Interviewer: The site on this target, an antibiotic biosynthesis monooxygenase from Streptomyces, sets small and greasy helical residues beside charged ones and a stretch of strand. How does a nanobody cover the nonpolar surface while satisfying the polar groups around it?

Here is the target: MIIVHGTTHVAPESRDAFLEEAKGTIALSLAEAGCMAYTCSEDITRPGTFHWIEEWADLETFNAHADAAHHLDFIRALADSTRIIRSAPPSGTYFDAEPLDAQRRAAMGFSISSAPGHIPS

And the starting nanobody: QVQLQESGGGLVQPGGSLRLSCAASGDISNALLLGWYRQSPGKQRELVATIVNGEPRIHVYSVKGRFTISRENAKNAWYLQMNSLKPEDTGVYYCHAIFGPYSKSWGQGTQVTVSS

This is the structural model for those sequences.
Amino acid sequence: MIIVHGTTHVAPESRDAFLEEAKGTIALSLAEAGCMAYTCSEDITRPGTFHWIEEWADLETFNAHADAAHHLDFIRALADSTRIIRSAPPSGTYFDAEPLDAQRRAAMGFSISSAPGHIPS
Amino acid sequence: QVQLQESGGGLVQPGGSLRLSCAASGDISNALLLGWYRQSPGKQRELVATIVNGEPRIHVYSVKGRFTISRENAKNAWYLQMNSLKPEDTGVYYCHAIFGPYSKSWGQGTQVTVSS
């Protein structure tokens, strides 16, 4: 599984335009083959900073997304239609990983204190 | 979970027209995406047309200018108008709706066959 964490910094005057464009690309990305997750969330400690989480089944499906017309159109819309301040490239961190289920976590020795209904201190 | 049902498929001669309908069991006015996919024999399912933020889009170059997507919120329905049909448009057509990351629905599919 390919996992991507990205960050976008948005000028206050561009926020509504960014939200509109972002909702469009989220919807189209979620419609792509191999898209397991595609989300954008505002950082509550840094207003105007948005975190992207993407999960792709494999590299082939991620590369198809990277080259998709709607994705390239979104990147161009950010450059032309909004006053967005973005992080310098690379804008994201890439991981090749799989979710750890309870059986695998137990085999690896994850702490029992992280069980559901427990709040670690 | 919103349920979707396609209708309007069938057998048509080349150059003919069909209108596919997708009926939803619930309100579609806040959908992030309303769409139509198709699966041709021996091929993967492909995205044909969408409405996102009220904007219709055609995603398959060969159907641009021939296919049109529209919606009717009052009926919880959206449509694919297919004109100037060709044999290569033959396949199973699926409607799709996305309301959020964890709220996606597919129809059962309707067969479209373009043959003499």

Designer: Every structure and effect on binding here is computed, with no assay behind it. Numbering runs sequentially along each chain, not by an antibody scheme. Initially, binder L33 in CDR1 and V52 in CDR2 rest on target A27 and L28, with V52 also reaching G24. In CDR3, I98 covers target L30 and A31. Binder N53, framework Y37 and K104 hydrogen-bond to the target backbone at E20, A31 and L30, respectively.

Interviewer: Take N53→K + S103→D. Does predicted binding go up, down or stay flat?

Designer: Up, and this becomes the working design. The lysine keeps the backbone bond to target E20 and adds packing against E20 and G24, while binder P101 gains target A37. Position 103, in CDR3, has no stable contact either way. A positive charge plausibly suits the nearby glutamates, but neither mutation can be credited alone.

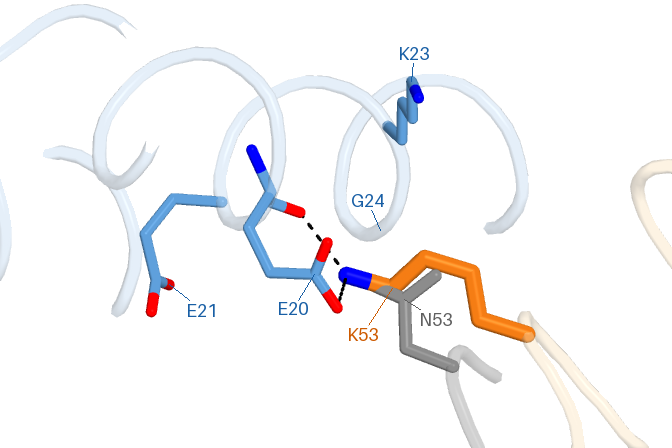
N53→K beside target E20, E21, K23 and G24, with the old side chain gray, the new one orange and target residues blue. Here and below, any dashes link polar atoms that lie close in one sampled model; some don't hold up in repeat predictions, and the text doesn't count them.

Interviewer: Does I98→V weaken the modelled interaction?

Designer: Yes, sharply, and no reliable pose emerges. Valine is just one carbon smaller, but isoleucine may need that reach to cover target L30 and A31.

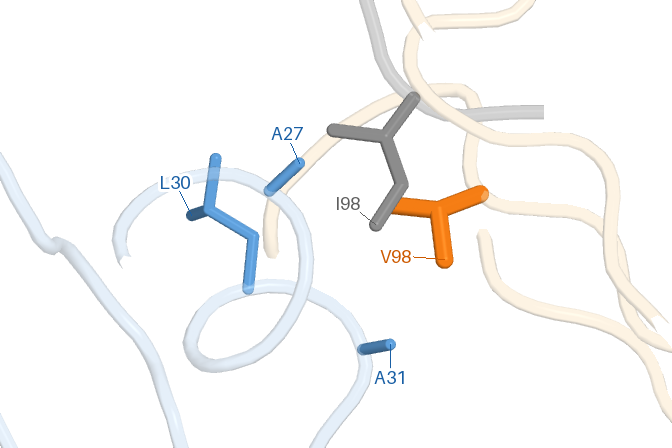
I98→V with target A27, L30 and A31.

Interviewer: What happens to predicted affinity with K104→R?

Designer: It rises greatly, so the mutation stays. Oddly, lysine packed against target L30 and bonded to the backbone of L30 and C35, whereas arginine only grazes those and M36. Elsewhere, binder K53 trades its E20 contacts for a salt bridge to target E21, P101 gains L30, Y102 gains T39, and V52 loses A27. The benefit may come from this wider resettling.

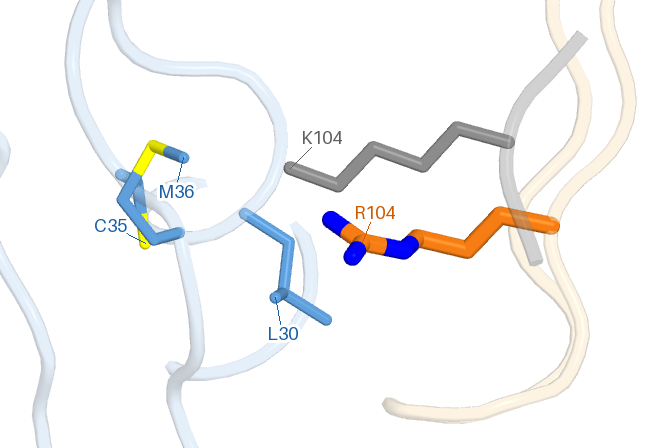
K104→R with target L30, C35 and M36.

Interviewer: Up, down or flat for I98→E in the prediction?

Designer: Down. Isoleucine lay against target L30; glutamate contacts A27 instead, as does binder V52. A carboxylate is probably poor cover for this nonpolar patch.

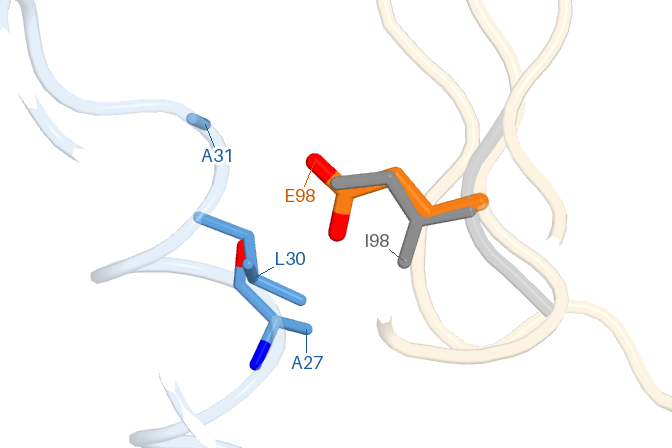
I98→E with target A27, L30 and A31.

Interviewer: Is L33→R expected to loosen the interaction?

Designer: Yes, severely, leaving no dependable pose. Leucine sat on target A27 and L28, which offer a long, charged side chain little to pair with.

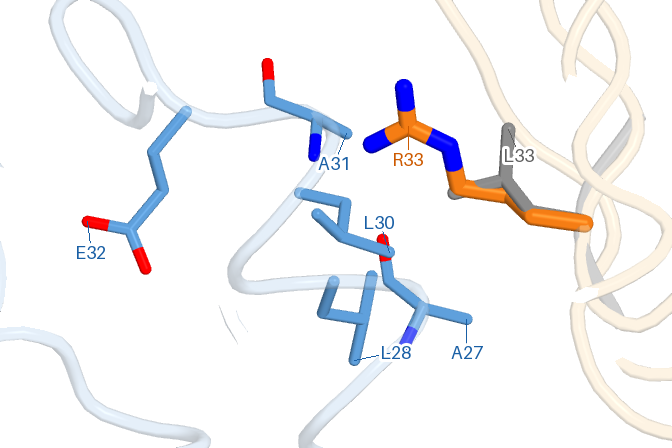
L33→R laid onto the earlier design's pose, with target A27, L28, L30, A31 and E32.

Interviewer: How does computed affinity respond to T50→K in CDR2?

Designer: It falls steeply, and the binder's placement becomes uncertain. Threonine only brushed target L28, so I suspect lysine brings too much length and charge beside that leucine.

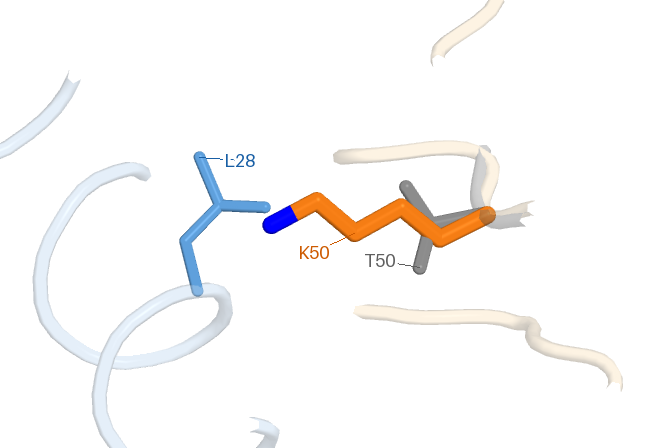
T50→K laid onto the earlier design's pose, with target L28.

Interviewer: Which way does predicted binding move with Y102→S + R104→F, both in CDR3?

Designer: Far down. Binder Y102 loses its packing on target T39, and position 104 loses its light contact with L30, C35 and M36. Serine lacks the ring's surface and phenylalanine cannot donate side-chain hydrogen bonds, so either could be responsible.

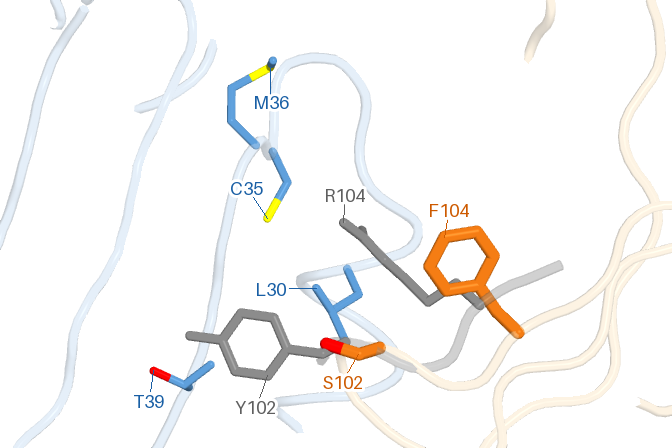
Y102→S + R104→F with target L30, C35, M36 and T39.

Interviewer: Does G100→F, in the same loop, weaken the computed interaction?

Designer: Yes, greatly, with no trustworthy pose. Glycine only skimmed target L30. A bulky ring might disturb the loop's shape, though the contacts cannot show that.

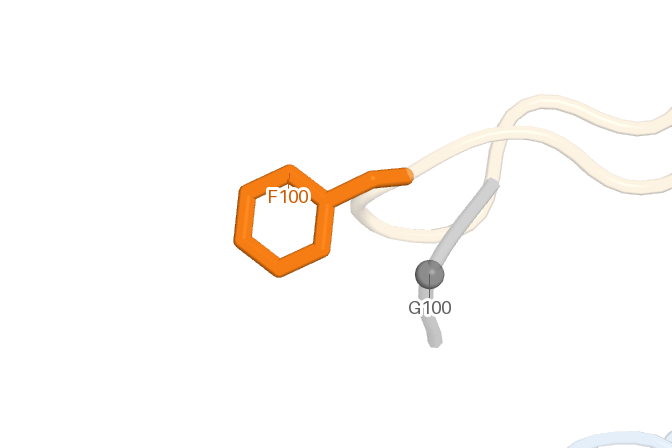
G100→F, with no target residue close enough to draw.

Interviewer: And what does G100→T do to predicted affinity?

Designer: It rises, and threonine joins the working design. It gives up glycine's faint contact with target L30 and makes no lasting one itself. However, binder V52 regains target A27, and R104 bonds to the backbone of M36. Perhaps a small branched residue steadies the loop and positions its neighbours.

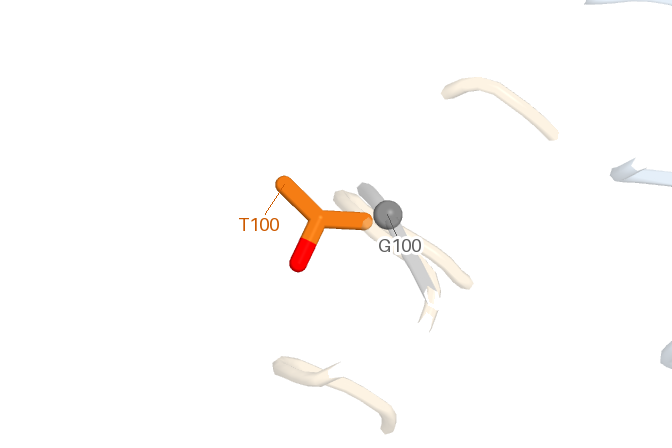
G100→T, with no target residue near enough to be shown.

Interviewer: Is modelled binding up, down or flat with L33→A?

Designer: Down a long way. Leucine packed against target A27, which alanine scarcely reaches, and binder Y37 loses its packing on A31. Together with the arginine result, this suggests position 33 needs both nonpolar character and size.

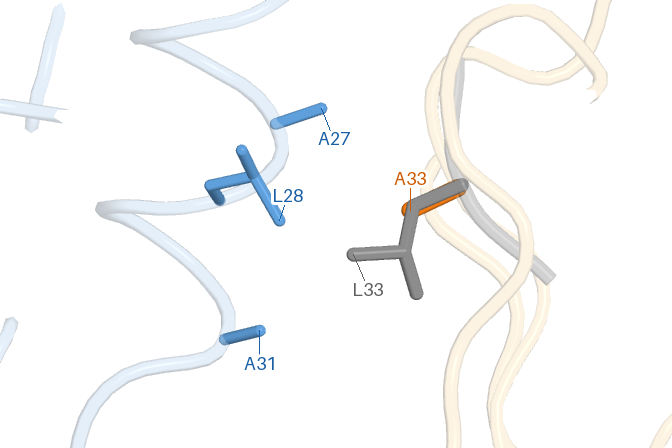
L33→A with target A27, L28 and A31.

Interviewer: Does L32→Q + K53→R weaken predicted binding?

Designer: Yes, markedly. In CDR1, leucine lay against target K23, while glutamine only grazes K23 and A27. Binder K53 by now only brushed target E20, E21 and G24; arginine forms salt bridges with both glutamates, plus packing and a backbone bond at E20. Meanwhile, binder R104 loses its bond to M36. Added salt bridges evidently guarantee nothing, though the two mutations cannot be separated.

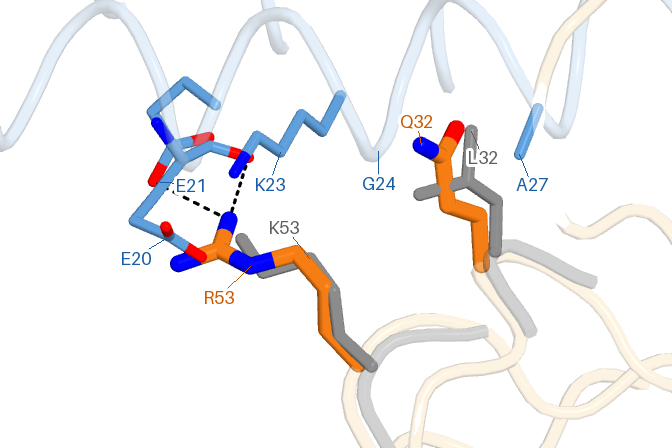
L32→Q + K53→R with target E20, E21, K23, G24 and A27.

Interviewer: What happens to expected affinity with K53→Y?

Designer: It drops heavily. Tyrosine rests on target K23 in place of lysine's light contacts with E20, E21 and G24. The positive charge near those glutamates may matter even without close pairing, or the ring may fit poorly.

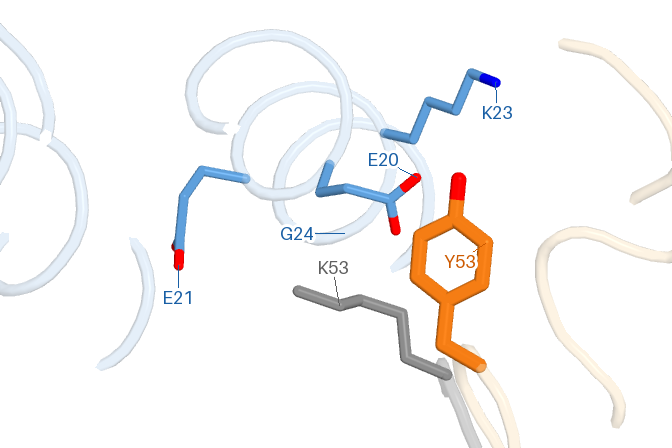
K53→Y with target E20, E21, K23 and G24.

Interviewer: Up, down or flat for R57→E, in CDR2?

Designer: Far down in the prediction, without a credible pose. Arginine only skirted target L28 and H70, so its contacts don't explain the loss. Reversing the charge could be unfavorable near an acidic target surface.

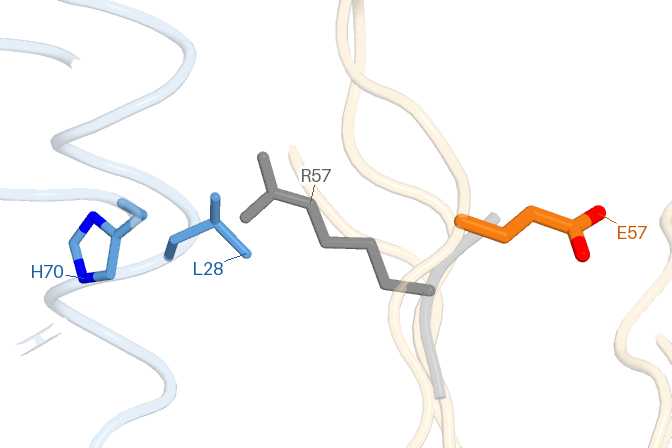
R57→E laid onto the earlier design's pose, with target L28 and H70.

Interviewer: Does P101→F, in CDR3, weaken the modelled interaction?

Designer: Yes, it does. Phenylalanine keeps proline's contacts with target L30 and T39 and adds A37, while binder K53 gains E20. But binder Y37 loses its packing on A31, Y102 loses T39, and R104 loses its M36 bond. The ring seems to gain surface at its neighbours' expense.

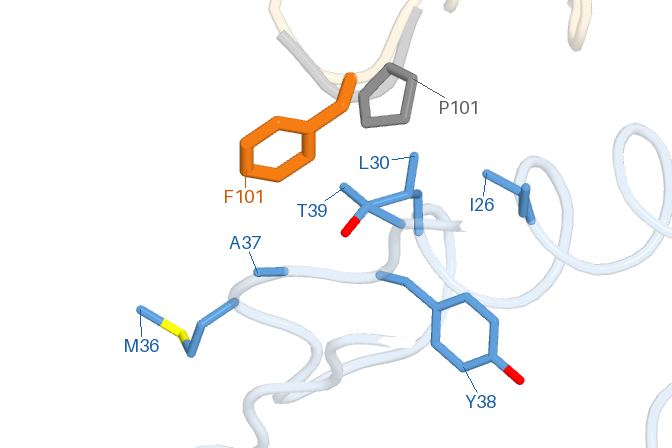
P101→F with target I26, L30, M36, A37, Y38 and T39.

Interviewer: What about predicted affinity with P101→I?

Designer: It falls. Isoleucine still covers target L30 and T39, yet binder Y102 and R104 lose the same contacts again. Proline's constrained backbone may be what holds them in place.

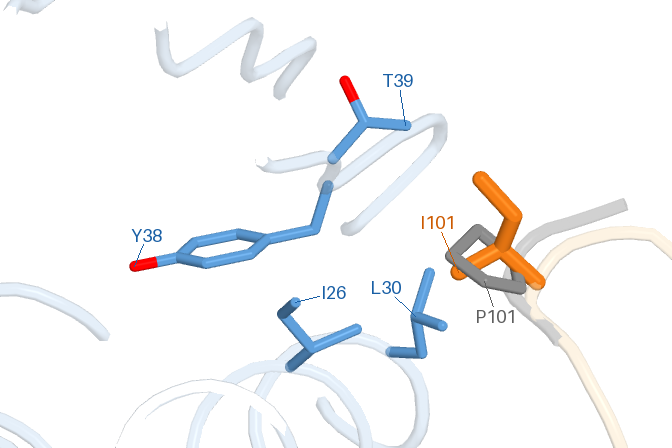
P101→I with target I26, L30, Y38 and T39.

Interviewer: Where does computed binding go with T50→S + P101→R?

Designer: Sharply down. Serine brushes target L28 as threonine did. Arginine keeps L30 and T39, adds A37 and forms a salt bridge with target E55. Binder I98 gains A31 and R104 bonds to the L30 backbone, but Y102 again loses T39. That fits a role for proline, although serine may contribute to the loss.

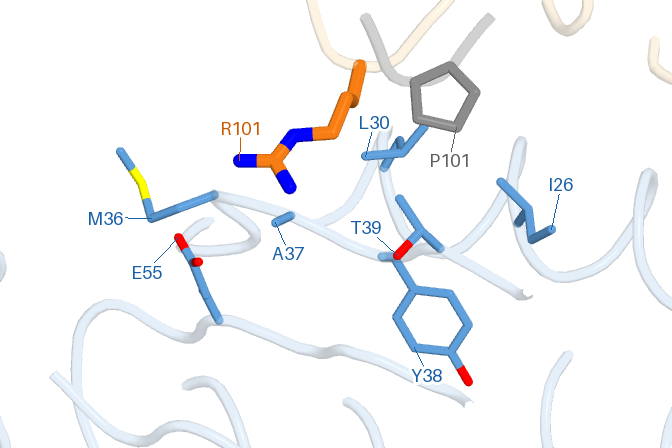
P101→R with target I26, L30, M36, A37, Y38, T39 and E55.

Interviewer: Is L32→V + K53→Y predicted to weaken the interaction?

Designer: Yes, drastically, and no convincing pose remains to compare with leucine's packing on target K23 or lysine's light contacts. Tyrosine was already very costly alone, so this says little about valine.

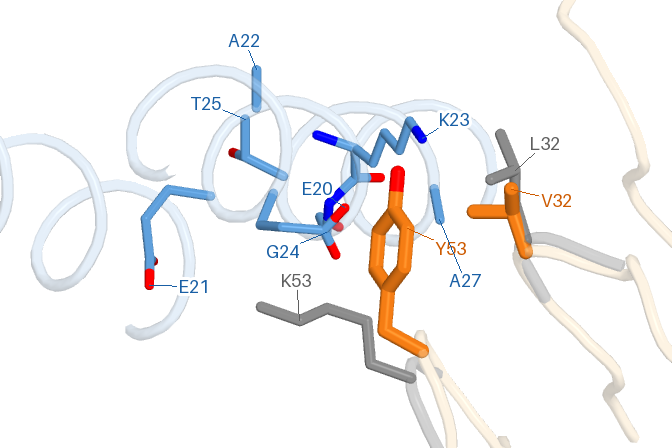
L32→V + K53→Y laid onto the earlier design's pose, with target E20, E21, A22, K23, G24, T25 and A27.

Interviewer: What does Y102→F do to modelled affinity?

Designer: It holds about steady, and the working design keeps tyrosine. Both rings lie against target T39, suggesting that the hydroxyl adds little.

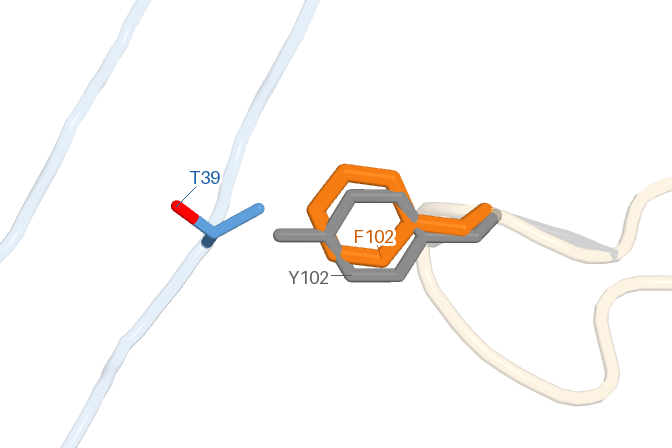
Y102→F with target T39.

Interviewer: Up, down or flat in predicted binding for R57→G + P101→A?

Designer: Well down, with no secure pose. The pair removes arginine's side chain near target L28 and H70, and proline's ring against L30 and T39. Both could loosen their loops, and neither can be singled out.

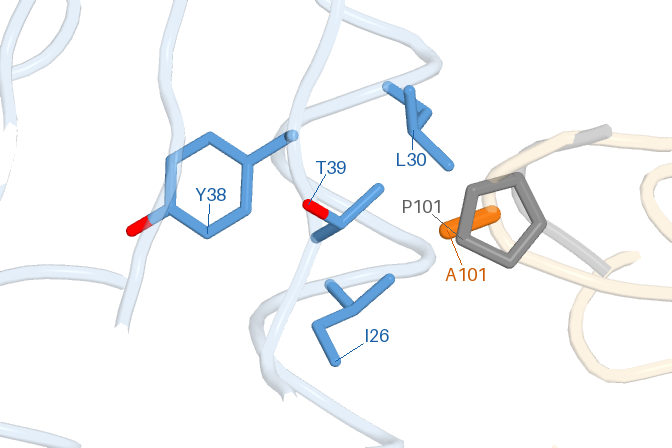
P101→A laid onto the earlier design's pose, with target I26, L30, Y38 and T39.

Interviewer: Which design comes out best overall?

Designer: The one carrying N53→K + G100→T + S103→D + K104→R. It is predicted to bind far better than the start, with a confidently modelled interface.

Its sequence is: QVQLQESGGGLVQPGGSLRLSCAASGDISNALLLGWYRQSPGKQRELVATIVKGEPRIHVYSVKGRFTISRENAKNAWYLQMNSLKPEDTGVYYCHAIFTPYDRSWGQGTQVTVSS

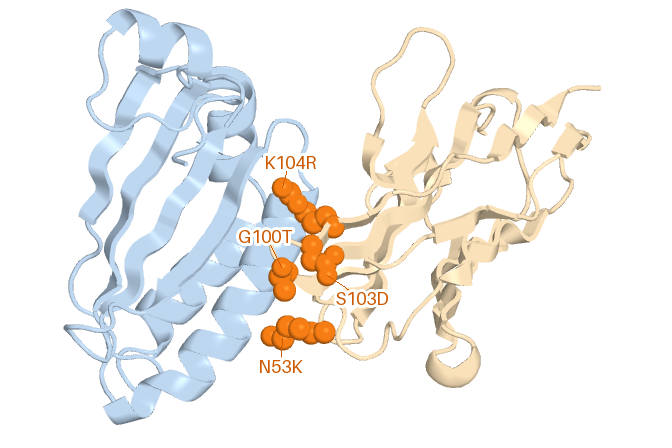
The whole final complex, with the target pale blue, the binder pale orange and side chains that differ from the start as orange spheres.

Interviewer: So what does this target want from a binder?

Designer: The predictions favor nonpolar cover over the target helix: binder L33 on A27, V52 across G24, A27 and L28, and I98 on L30, with L32 against K23. They favor proline at 101, spanning target L30 and T39, and an aromatic ring at 102 on T39. Binder Y37 and R104 supply hydrogen bonds to the target backbone at A31 and M36. Positions with little direct contact count too, with lysine preferred to tyrosine at 53, arginine to glutamate at 57, and threonine to glycine at 100.

They disfavor shrinking or charging positions 33 and 98, lysine at 50, a bulky ring at 100, and replacing proline 101. An added contact or salt bridge deserves caution when the surrounding residues lose theirs.